# Mutating a minibinder against a bacterial hexapeptide transferase

The starting design is a 74-residue minibinder that lays three helices against a mostly helical patch of its target, a bacterial transferase hexapeptide family protein.

Target sequence: MNRVYKWYLRMHNSNYAFIRRFIEVMLHIIFSCDIPPEVKIGKNCKFAHNALGVVLHPKTVIGDNCSIGQNVTIDGRAGKTTVPVIGNNVLIGANALILGPVTIGDGAKIGAGAIVVKDVPPHATVIPEASRIIIEKHD

Starting binder: MSEKEFANMVFDRAFSATIEAERAIAGKGKPSYKEPSPEAIEESNRFKEAVRNEDGTYDLDKMDEYVDKVAEEN

Folding the sequences together gives this model.
Amino acid sequence: MNRVYKWYLRMHNSNYAFIRRFIEVMLHIIFSCDIPPEVKIGKNCKFAHNALGVVLHPKTVIGDNCSIGQNVTIDGRAGKTTVPVIGNNVLIGANALILGPVTIGDGAKIGAGAIVVKDVPPHATVIPEASRIIIEKHD
Amino acid sequence: MSEKEFANMVFDRAFSATIEAERAIAGKGKPSYKEPSPEAIEESNRFKEAVRNEDGTYDLDKMDEYVDKVAEEN
């Protein structure tokens, strides 16, 4: 079991605010991630690279058997009260940004670097656009 | 700096940051002069001792042991 996920379970299941806060701070200092104890993360989830750069909103819901890449941000949007809900068996590629009141369906695959602001159907794949290459004319 | 020195410094900083946060919460955003409940203090002390070496330092192996107990109980 991944150390980040084990420490998350301990803080999430604790009824003592000091323990929950202390472990959250330890995750932040040691692994450079922001995983609040309130986050709901299902069974058998994995955080690549010890969750380096991962930021999760406290109201985030992540289902079972998900894989979360480094530098993933799951957060709300200004003016909205709800935050993303991630289904089961979801793969979230590195550096993906999932914002606002969206649902990520079971079995979806979120490509690395994707910016997701709309619902993703089950088993769908989100592919971000490649960078533009602009060739300047030279003599 | 050795790995043990780094870990101990991280634990000390995390304890300090956690205490400051708990005092701010008890004071509702102002410096808190209200002590936590006796139950909260007792639990904090039990946790602190669970992750502490006999020489008063802390290490990640103790933290992992503490966390692994939760996994075994489930």

On binder helix 1, Val10, Phe11, Ala14, Phe15 and Thr18 cover a hydrophobic strip formed by target Phe18, Phe22, Met26, Ile29 and Ile30. Helix 2 brings Glu43 to target Tyr16 and Phe47 to target Phe18 and Phe22. Helix 3 lies over target Trp7, with the target's basic Arg3, Lys6 and Arg10 alongside.

All structures and effects on binding described here come from computation, not from experiment. Each trial mutates the best design so far, called the reference, and is judged against it.

## 1. Phe47 to Tyr

Changing binder Phe47 to Tyr is predicted to impair binding. The original ring rests against target Phe18 and Phe22, and the variant cannot be placed reliably. A plausible reason is that the added hydroxyl needs room and a polar partner, which this greasy site may not offer. The starting design remains the reference.

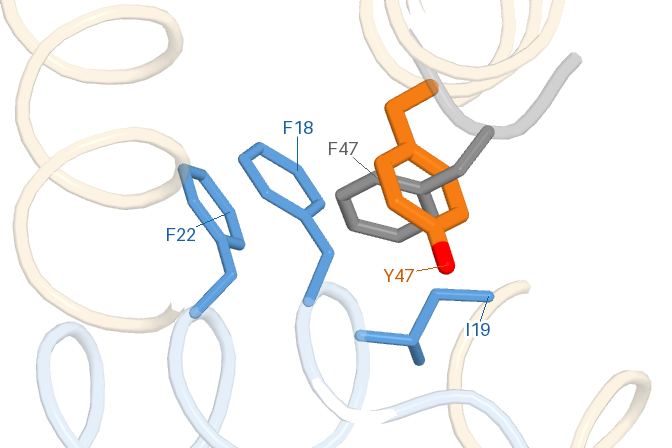
Phe47 to Tyr overlaid on the earlier pose, with the old side chain gray, the new one orange, and target Phe18, Ile19 and Phe22 blue. In every panel, a dashed line is a polar contact in that particular model; some don't hold up in repeat predictions, and the text doesn't count them.

## 2. Glu43 to Trp and Phe47 to Tyr

Combining Glu43 to Trp with Phe47 to Tyr is also predicted to be damaging. This alters the binder's contact with target Tyr16 as well as those with Phe18 and Phe22, and no trustworthy pose emerges. Tryptophan does not rescue the tyrosine mutation, though its own effect is unclear.

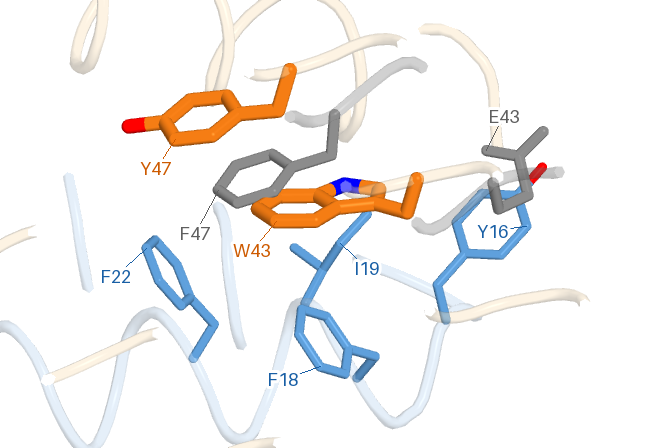
Glu43 to Trp and Phe47 to Tyr near target Tyr16, Phe18, Ile19 and Phe22.

## 3. Ala21 to Glu

Binder Ala21 to Glu is predicted to be tolerated, with no real gain. Alanine touches target Arg21, and glutamate keeps that contact while adding a salt bridge. Meanwhile, binder Arg13 loses touch with target Ile29. The two changes may cancel, or the ion pair may be worth little in competition with water. Alanine stays.

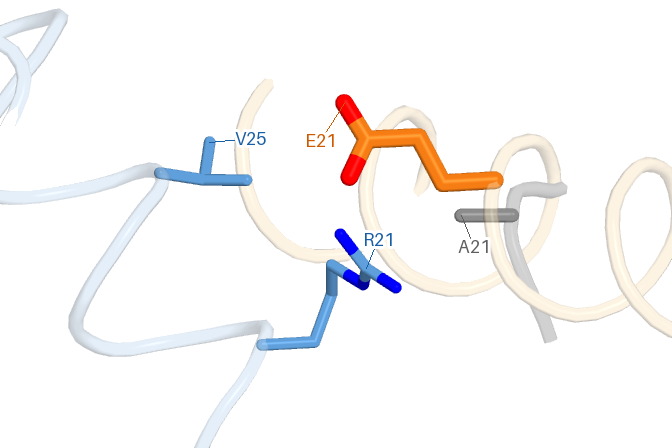
Ala21 to Glu beside target Arg21 and Val25.

## 4. Ala14 to Glu and Thr18 to Leu

Together, Ala14 to Glu and Thr18 to Leu are predicted to impair binding. In the reference, binder Ala14 sits against target Phe22 and Met26, and Thr18 against target Phe18, Arg21 and Phe22. The variant's placement is uncertain. Pushing a carboxylate into the hydrophobic strip is the likelier problem, but leucine could contribute.

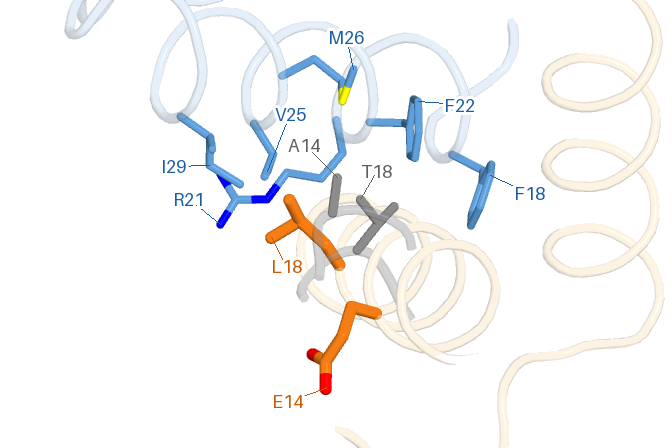
Ala14 to Glu and Thr18 to Leu overlaid on the earlier pose, with target Phe18, Arg21, Phe22 and Met26.

## 5. Val67 to Leu

Replacing binder Val67 with Leu is predicted to improve binding. Valine contacts target Lys6, Trp7 and Arg10, whereas leucine keeps Arg10 and trades the others for Ile23. Its extra reach probably lets it settle onto more hydrophobic surface.

Elsewhere, binder Glu43 gains a hydrogen bond to the backbone of target Phe18, Asp61 forms a salt bridge with target Arg3, and Ala71 meets target Arg10, suggesting that the whole binder seats a little differently. The Leu67 variant becomes the reference.

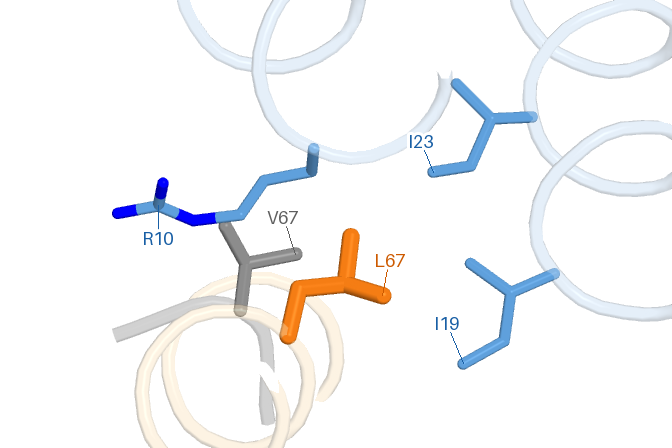
Val67 to Leu with the old binder overlaid on the new pose, beside target Arg10, Ile19 and Ile23.

## 6. Phe47 to Trp and Val70 to Trp

The pair Phe47 to Trp and Val70 to Trp is predicted to be severely damaging. In the new reference, binder Phe47 nestles among target Phe18, Ile19 and Phe22, while Val70 touches target Tyr16. Two indoles may be too bulky here, although without a dependable pose no particular clash can be identified.

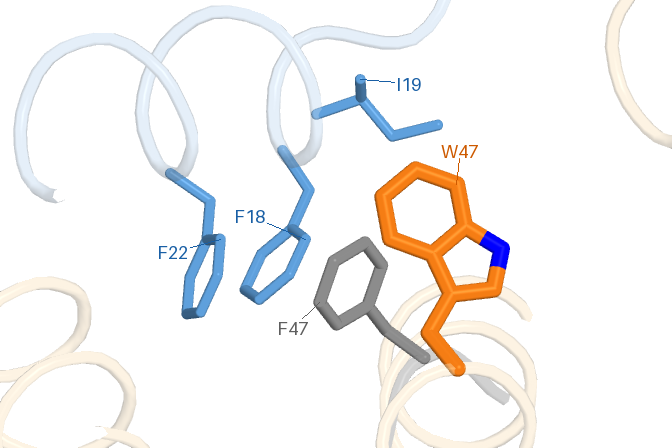
Phe47 to Trp superimposed on the earlier pose, near target Phe18, Ile19 and Phe22.

## 7. Glu43 to Arg and Leu67 to His

Mutating Glu43 to Arg and Leu67 to His is predicted to impair binding greatly. The modelled complex is too uncertain to read, and either mutation could be responsible. Arginine reverses the charge of the residue that hydrogen-bonds to the backbone of target Phe18. Histidine puts a polar ring where leucine meets target Arg10 and Ile23.

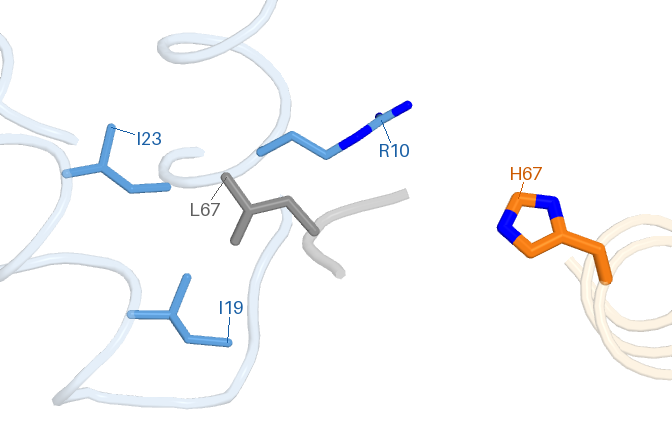
Leu67 to His overlaid on the earlier pose, with target Arg10, Ile19 and Ile23.

## 8. Glu43 to Val and Asp61 to Trp

Glu43 to Val with Asp61 to Trp is predicted to be damaging. Valine still touches target Phe18 but gives up the backbone hydrogen bond and the contact with target Tyr16. Tryptophan forfeits the salt bridge to target Arg3 and finds no stable partner. Binder Phe47 also loses target Ile19. Both mutations remove a polar interaction, so they may share the cost.

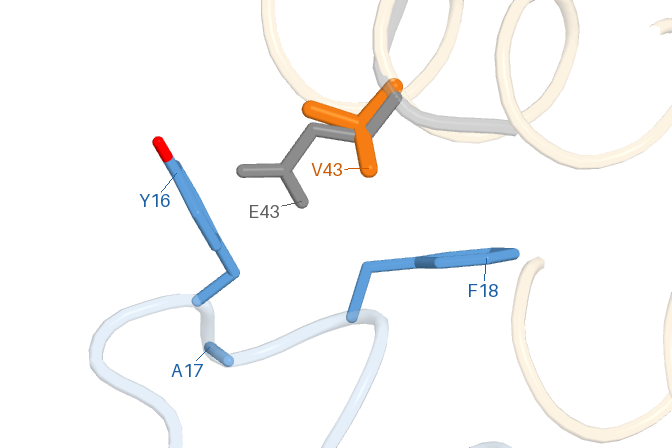
Glu43 to Val next to target Tyr16, Ala17 and Phe18.

## 9. Phe15 to Leu

Swapping binder Phe15 for Leu is predicted to leave binding about the same. Leucine reaches target Phe18 and Phe22 just as the ring does, which suggests that aromaticity is optional here. Helix 3 gains contacts, including a salt bridge from Asp64 to target Arg10, while binder Val10, Phe11 and Phe47 lose some hydrophobic contact. The reference keeps Phe15.

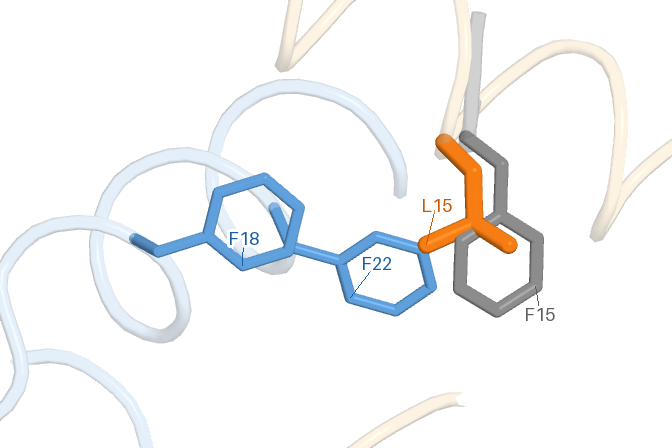
Phe15 to Leu against target Phe18 and Phe22.

## 10. Glu43 to Val and Leu60 to Glu

This trial pairs Glu43 to Val with Leu60 to Glu and is predicted to impair binding. Valine contacts target Tyr16, Phe18 and Ile19, but its side chain cannot hydrogen-bond. Binder Leu60 lies against target Trp7 and Ile30, whereas glutamate makes no lasting contact.

Binder Asp61 and Asp64 also lose their salt bridges to target Arg3. New contacts, such as Asp64 pairing with target Arg10, apparently do not compensate. Neither mutation can be blamed alone.

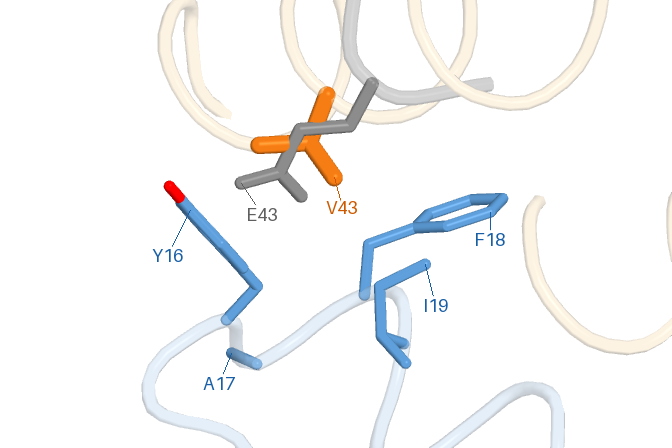
Glu43 to Val with target Tyr16, Ala17, Phe18 and Ile19.

## 11. Phe11 to Ser and Asn74 to Asp

Introducing Phe11 to Ser and Asn74 to Asp is predicted to be highly damaging. Binder Phe11 covers target Phe22 and Met26, while the terminal Asn74 only grazes target Tyr16. The variant has no well-defined position on the target. Loss of the large hydrophobic side chain is the more natural explanation, though it is not tested separately.

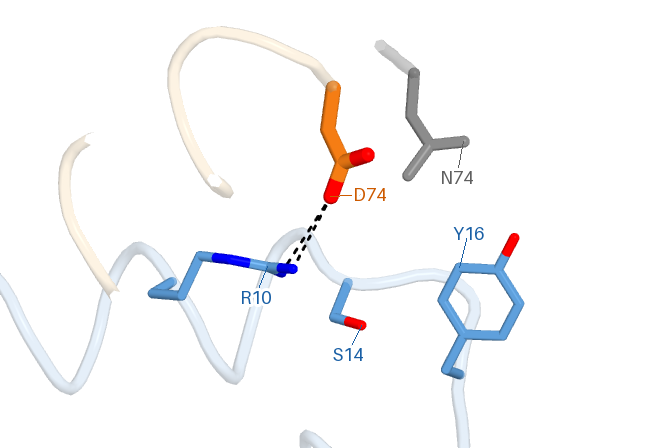
Asn74 to Asp near target Arg10, Ser14 and Tyr16.

## 12. Leu60 to Tyr

Binder Leu60 to Tyr is predicted to be essentially neutral. Tyrosine retains target Trp7 and Ile30 and extends to Met26, and binder Val70 picks up target Ile19. There seems to be room for a ring at position 60, but the added contacts bring no clear benefit, so leucine stays.

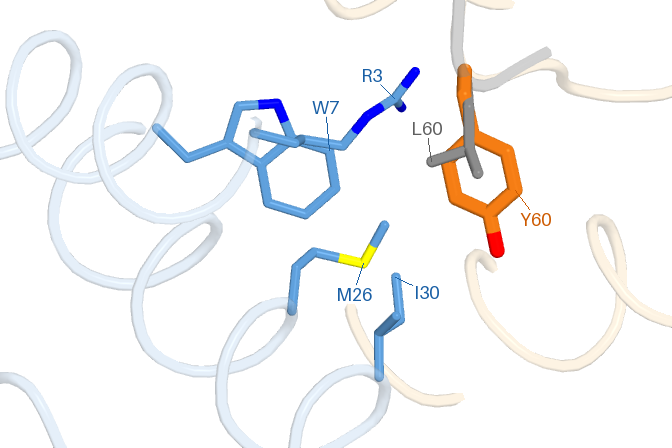
Leu60 to Tyr among target Arg3, Trp7, Met26 and Ile30.

## 13. Phe47 to Trp

On its own, Phe47 to Trp is predicted to impair binding severely. No convincing arrangement replaces phenylalanine's fit against target Phe18, Ile19 and Phe22. This mutation is enough to account for trial 6, leaving the effect of binder Trp70 unknown. Taken with the tyrosine result, it suggests that position 47 has little room for anything larger than phenylalanine.

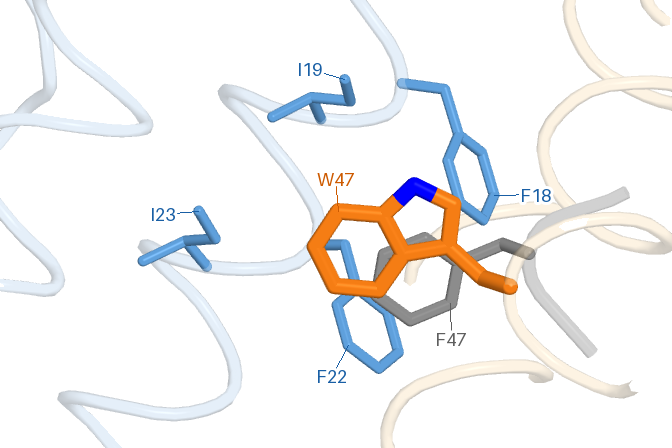
Phe47 to Trp with target Phe18, Ile19, Phe22 and Ile23.

## 14. Phe15 to Ile and Glu43 to Gln

Phe15 to Ile plus Glu43 to Gln is predicted to be tolerated, without displacing the reference. Isoleucine maintains contact with target Phe18 and Phe22. Glutamine still touches target Tyr16 and Phe18 and preserves the backbone hydrogen bond, so that bond may matter more than the charge.

Elsewhere, the binder trades some hydrophobic contact for a salt bridge from Asp64 to target Arg10 and a hydrogen bond from Glu73 to target Tyr16.

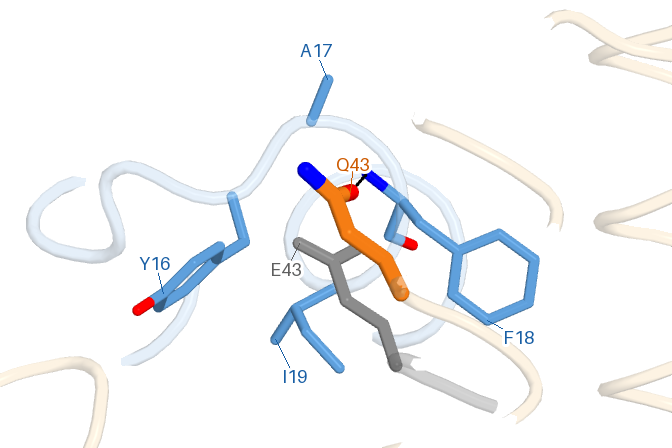
Glu43 to Gln beside target Tyr16, Ala17, Phe18 and Ile19.

## 15. Phe11 to Glu and Glu22 to Lys

Changing Phe11 to Glu and Glu22 to Lys is predicted to be very damaging. Binder Glu22 only brushes target Arg21, so suspicion falls mainly on position 11, where a charge replaces the ring covering target Phe22 and Met26. That agrees with trial 11, but again the mutations are paired and the resulting geometry is unreliable.

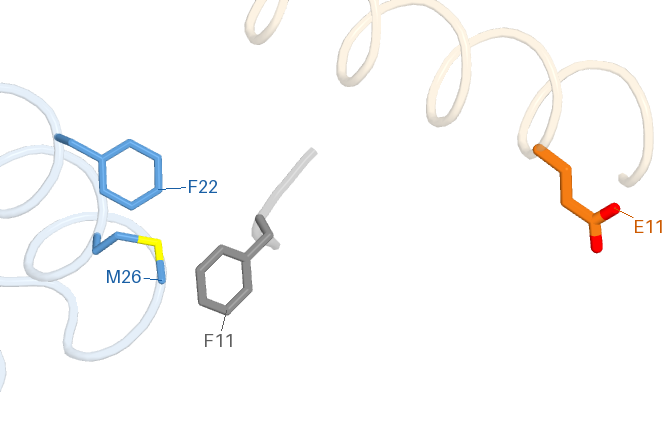
Phe11 to Glu superimposed on the earlier pose, with target Phe22 and Met26.

## 16. Met63 to Gln and Asp68 to His

Met63 to Gln, made alongside Asp68 to His, is predicted to impair binding sharply. Binder Met63 spans target Trp7, Phe22 and Met26, and Asp68 forms salt bridges with target Lys6 and Arg10. The variant cannot be positioned with confidence. Burying a polar amide and removing a well-paired negative charge could each be costly.

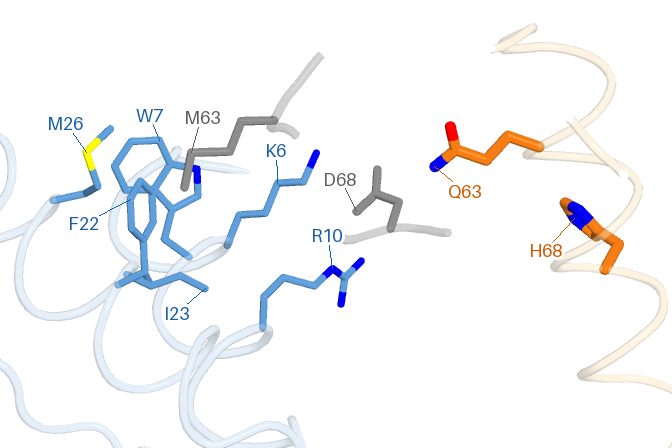
Met63 to Gln and Asp68 to His overlaid on the earlier pose, with target Lys6, Trp7, Arg10, Phe22 and Met26.

## 17. Leu67 to Tyr

Substituting Tyr for binder Leu67 is predicted to be strongly damaging. Leucine fits against target Arg10 and Ile23, while the tyrosine variant yields no credible pose. Considering valine and histidine too, the site appears to favor an aliphatic chain long enough to reach target Ile23 and to cope poorly with a rigid, polar ring.

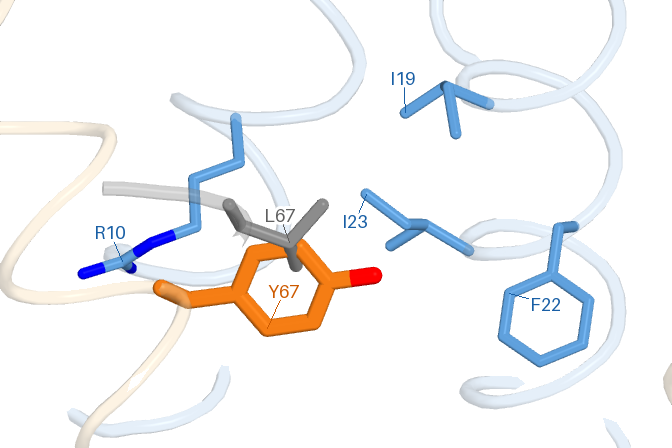
Leu67 to Tyr near target Arg10, Ile19, Phe22 and Ile23.

## 18. Ala40 to Phe and Phe47 to Met

Together, Ala40 to Phe and Phe47 to Met are predicted to improve binding greatly. Binder Ala40 hardly reaches target Phe18, whereas phenylalanine lies against both Ala17 and Phe18. Methionine at position 47 keeps target Phe18 and Phe22, though not Ile19.

The new ring probably extends the hydrophobic interface, while flexible methionine may suit a site that disfavors larger rings. Neither is tested alone, so the credit belongs to the pair. Both join Leu67 in the reference.

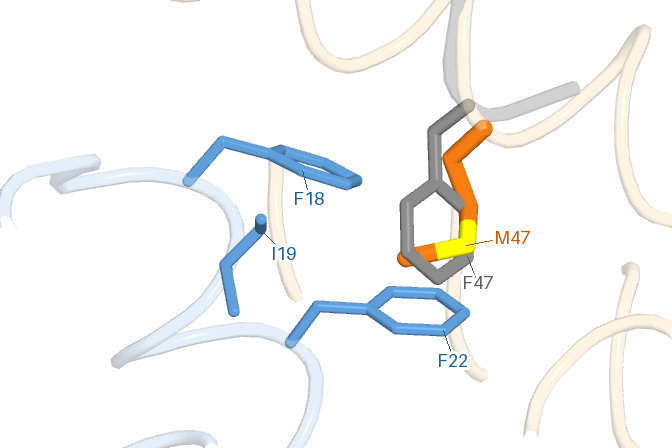
Phe47 to Met with target Phe18, Ile19 and Phe22.

## 19. Ala17 to Asp and Lys34 to Gly

Mutating binder Ala17 to Asp and Lys34 to Gly is predicted to be advantageous. Alanine makes only glancing contact with target Val25, and aspartate is similarly marginal against Val25 and Ile29. Position 34, in a binder loop, has no persistent target contact before or after. The contacts do not explain this gain. Both mutations are carried forward.

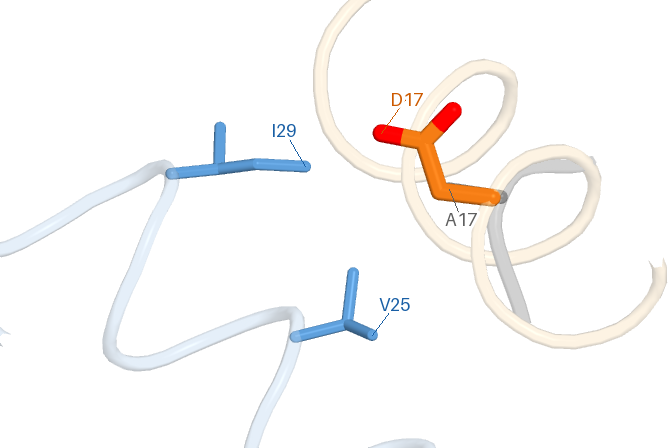
Ala17 to Asp near target Val25 and Ile29.

## The final design and what the target wants

The best design overall comes from trial 19: MSEKEFANMVFDRAFSDTIEAERAIAGKGKPSYGEPSPEFIEESNRMKEAVRNEDGTYDLDKMDEYLDKVAEEN

It carries Ala17 to Asp, Lys34 to Gly, Ala40 to Phe, Phe47 to Met and Val67 to Leu. It is predicted to bind far better than the start, and its interface is modelled with confidence.

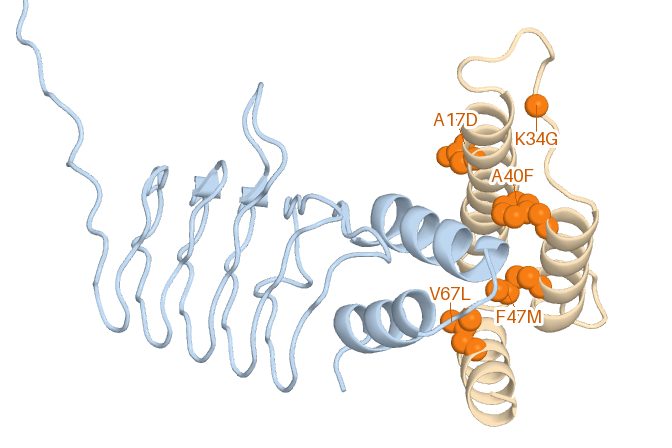
The final complex, with the target pale blue, the binder pale orange, and side chains that differ from the start as orange spheres.

The predictions favor hydrophobic cover over target Phe18, Phe22, Met26 and Trp7. On binder helix 1, that means keeping Phe11 and a small nonpolar residue at position 14, while position 15 accepts Phe, Leu or Ile. On helix 2, the favored combination is Phe40 with Met47. Helix 3 does best with Leu or Tyr at position 60, Met63, and Leu67 reaching toward target Ile23.

Around that core, the predictions favor polar groups with specific partners: Glu or Gln at binder position 43 for the backbone of target Phe18, and aspartates at 61, 64 and 68 facing the target's Arg3, Lys6 and Arg10. An extra salt bridge or contact does not automatically help.

The clearest things to avoid are Tyr or Trp at binder position 47 and Tyr at 67. Paired mutations also argue, less directly, against polar or charged residues at 11, 14, 63 and 67, an acid at 60, and removing the polar interactions at 43, 61 and 68.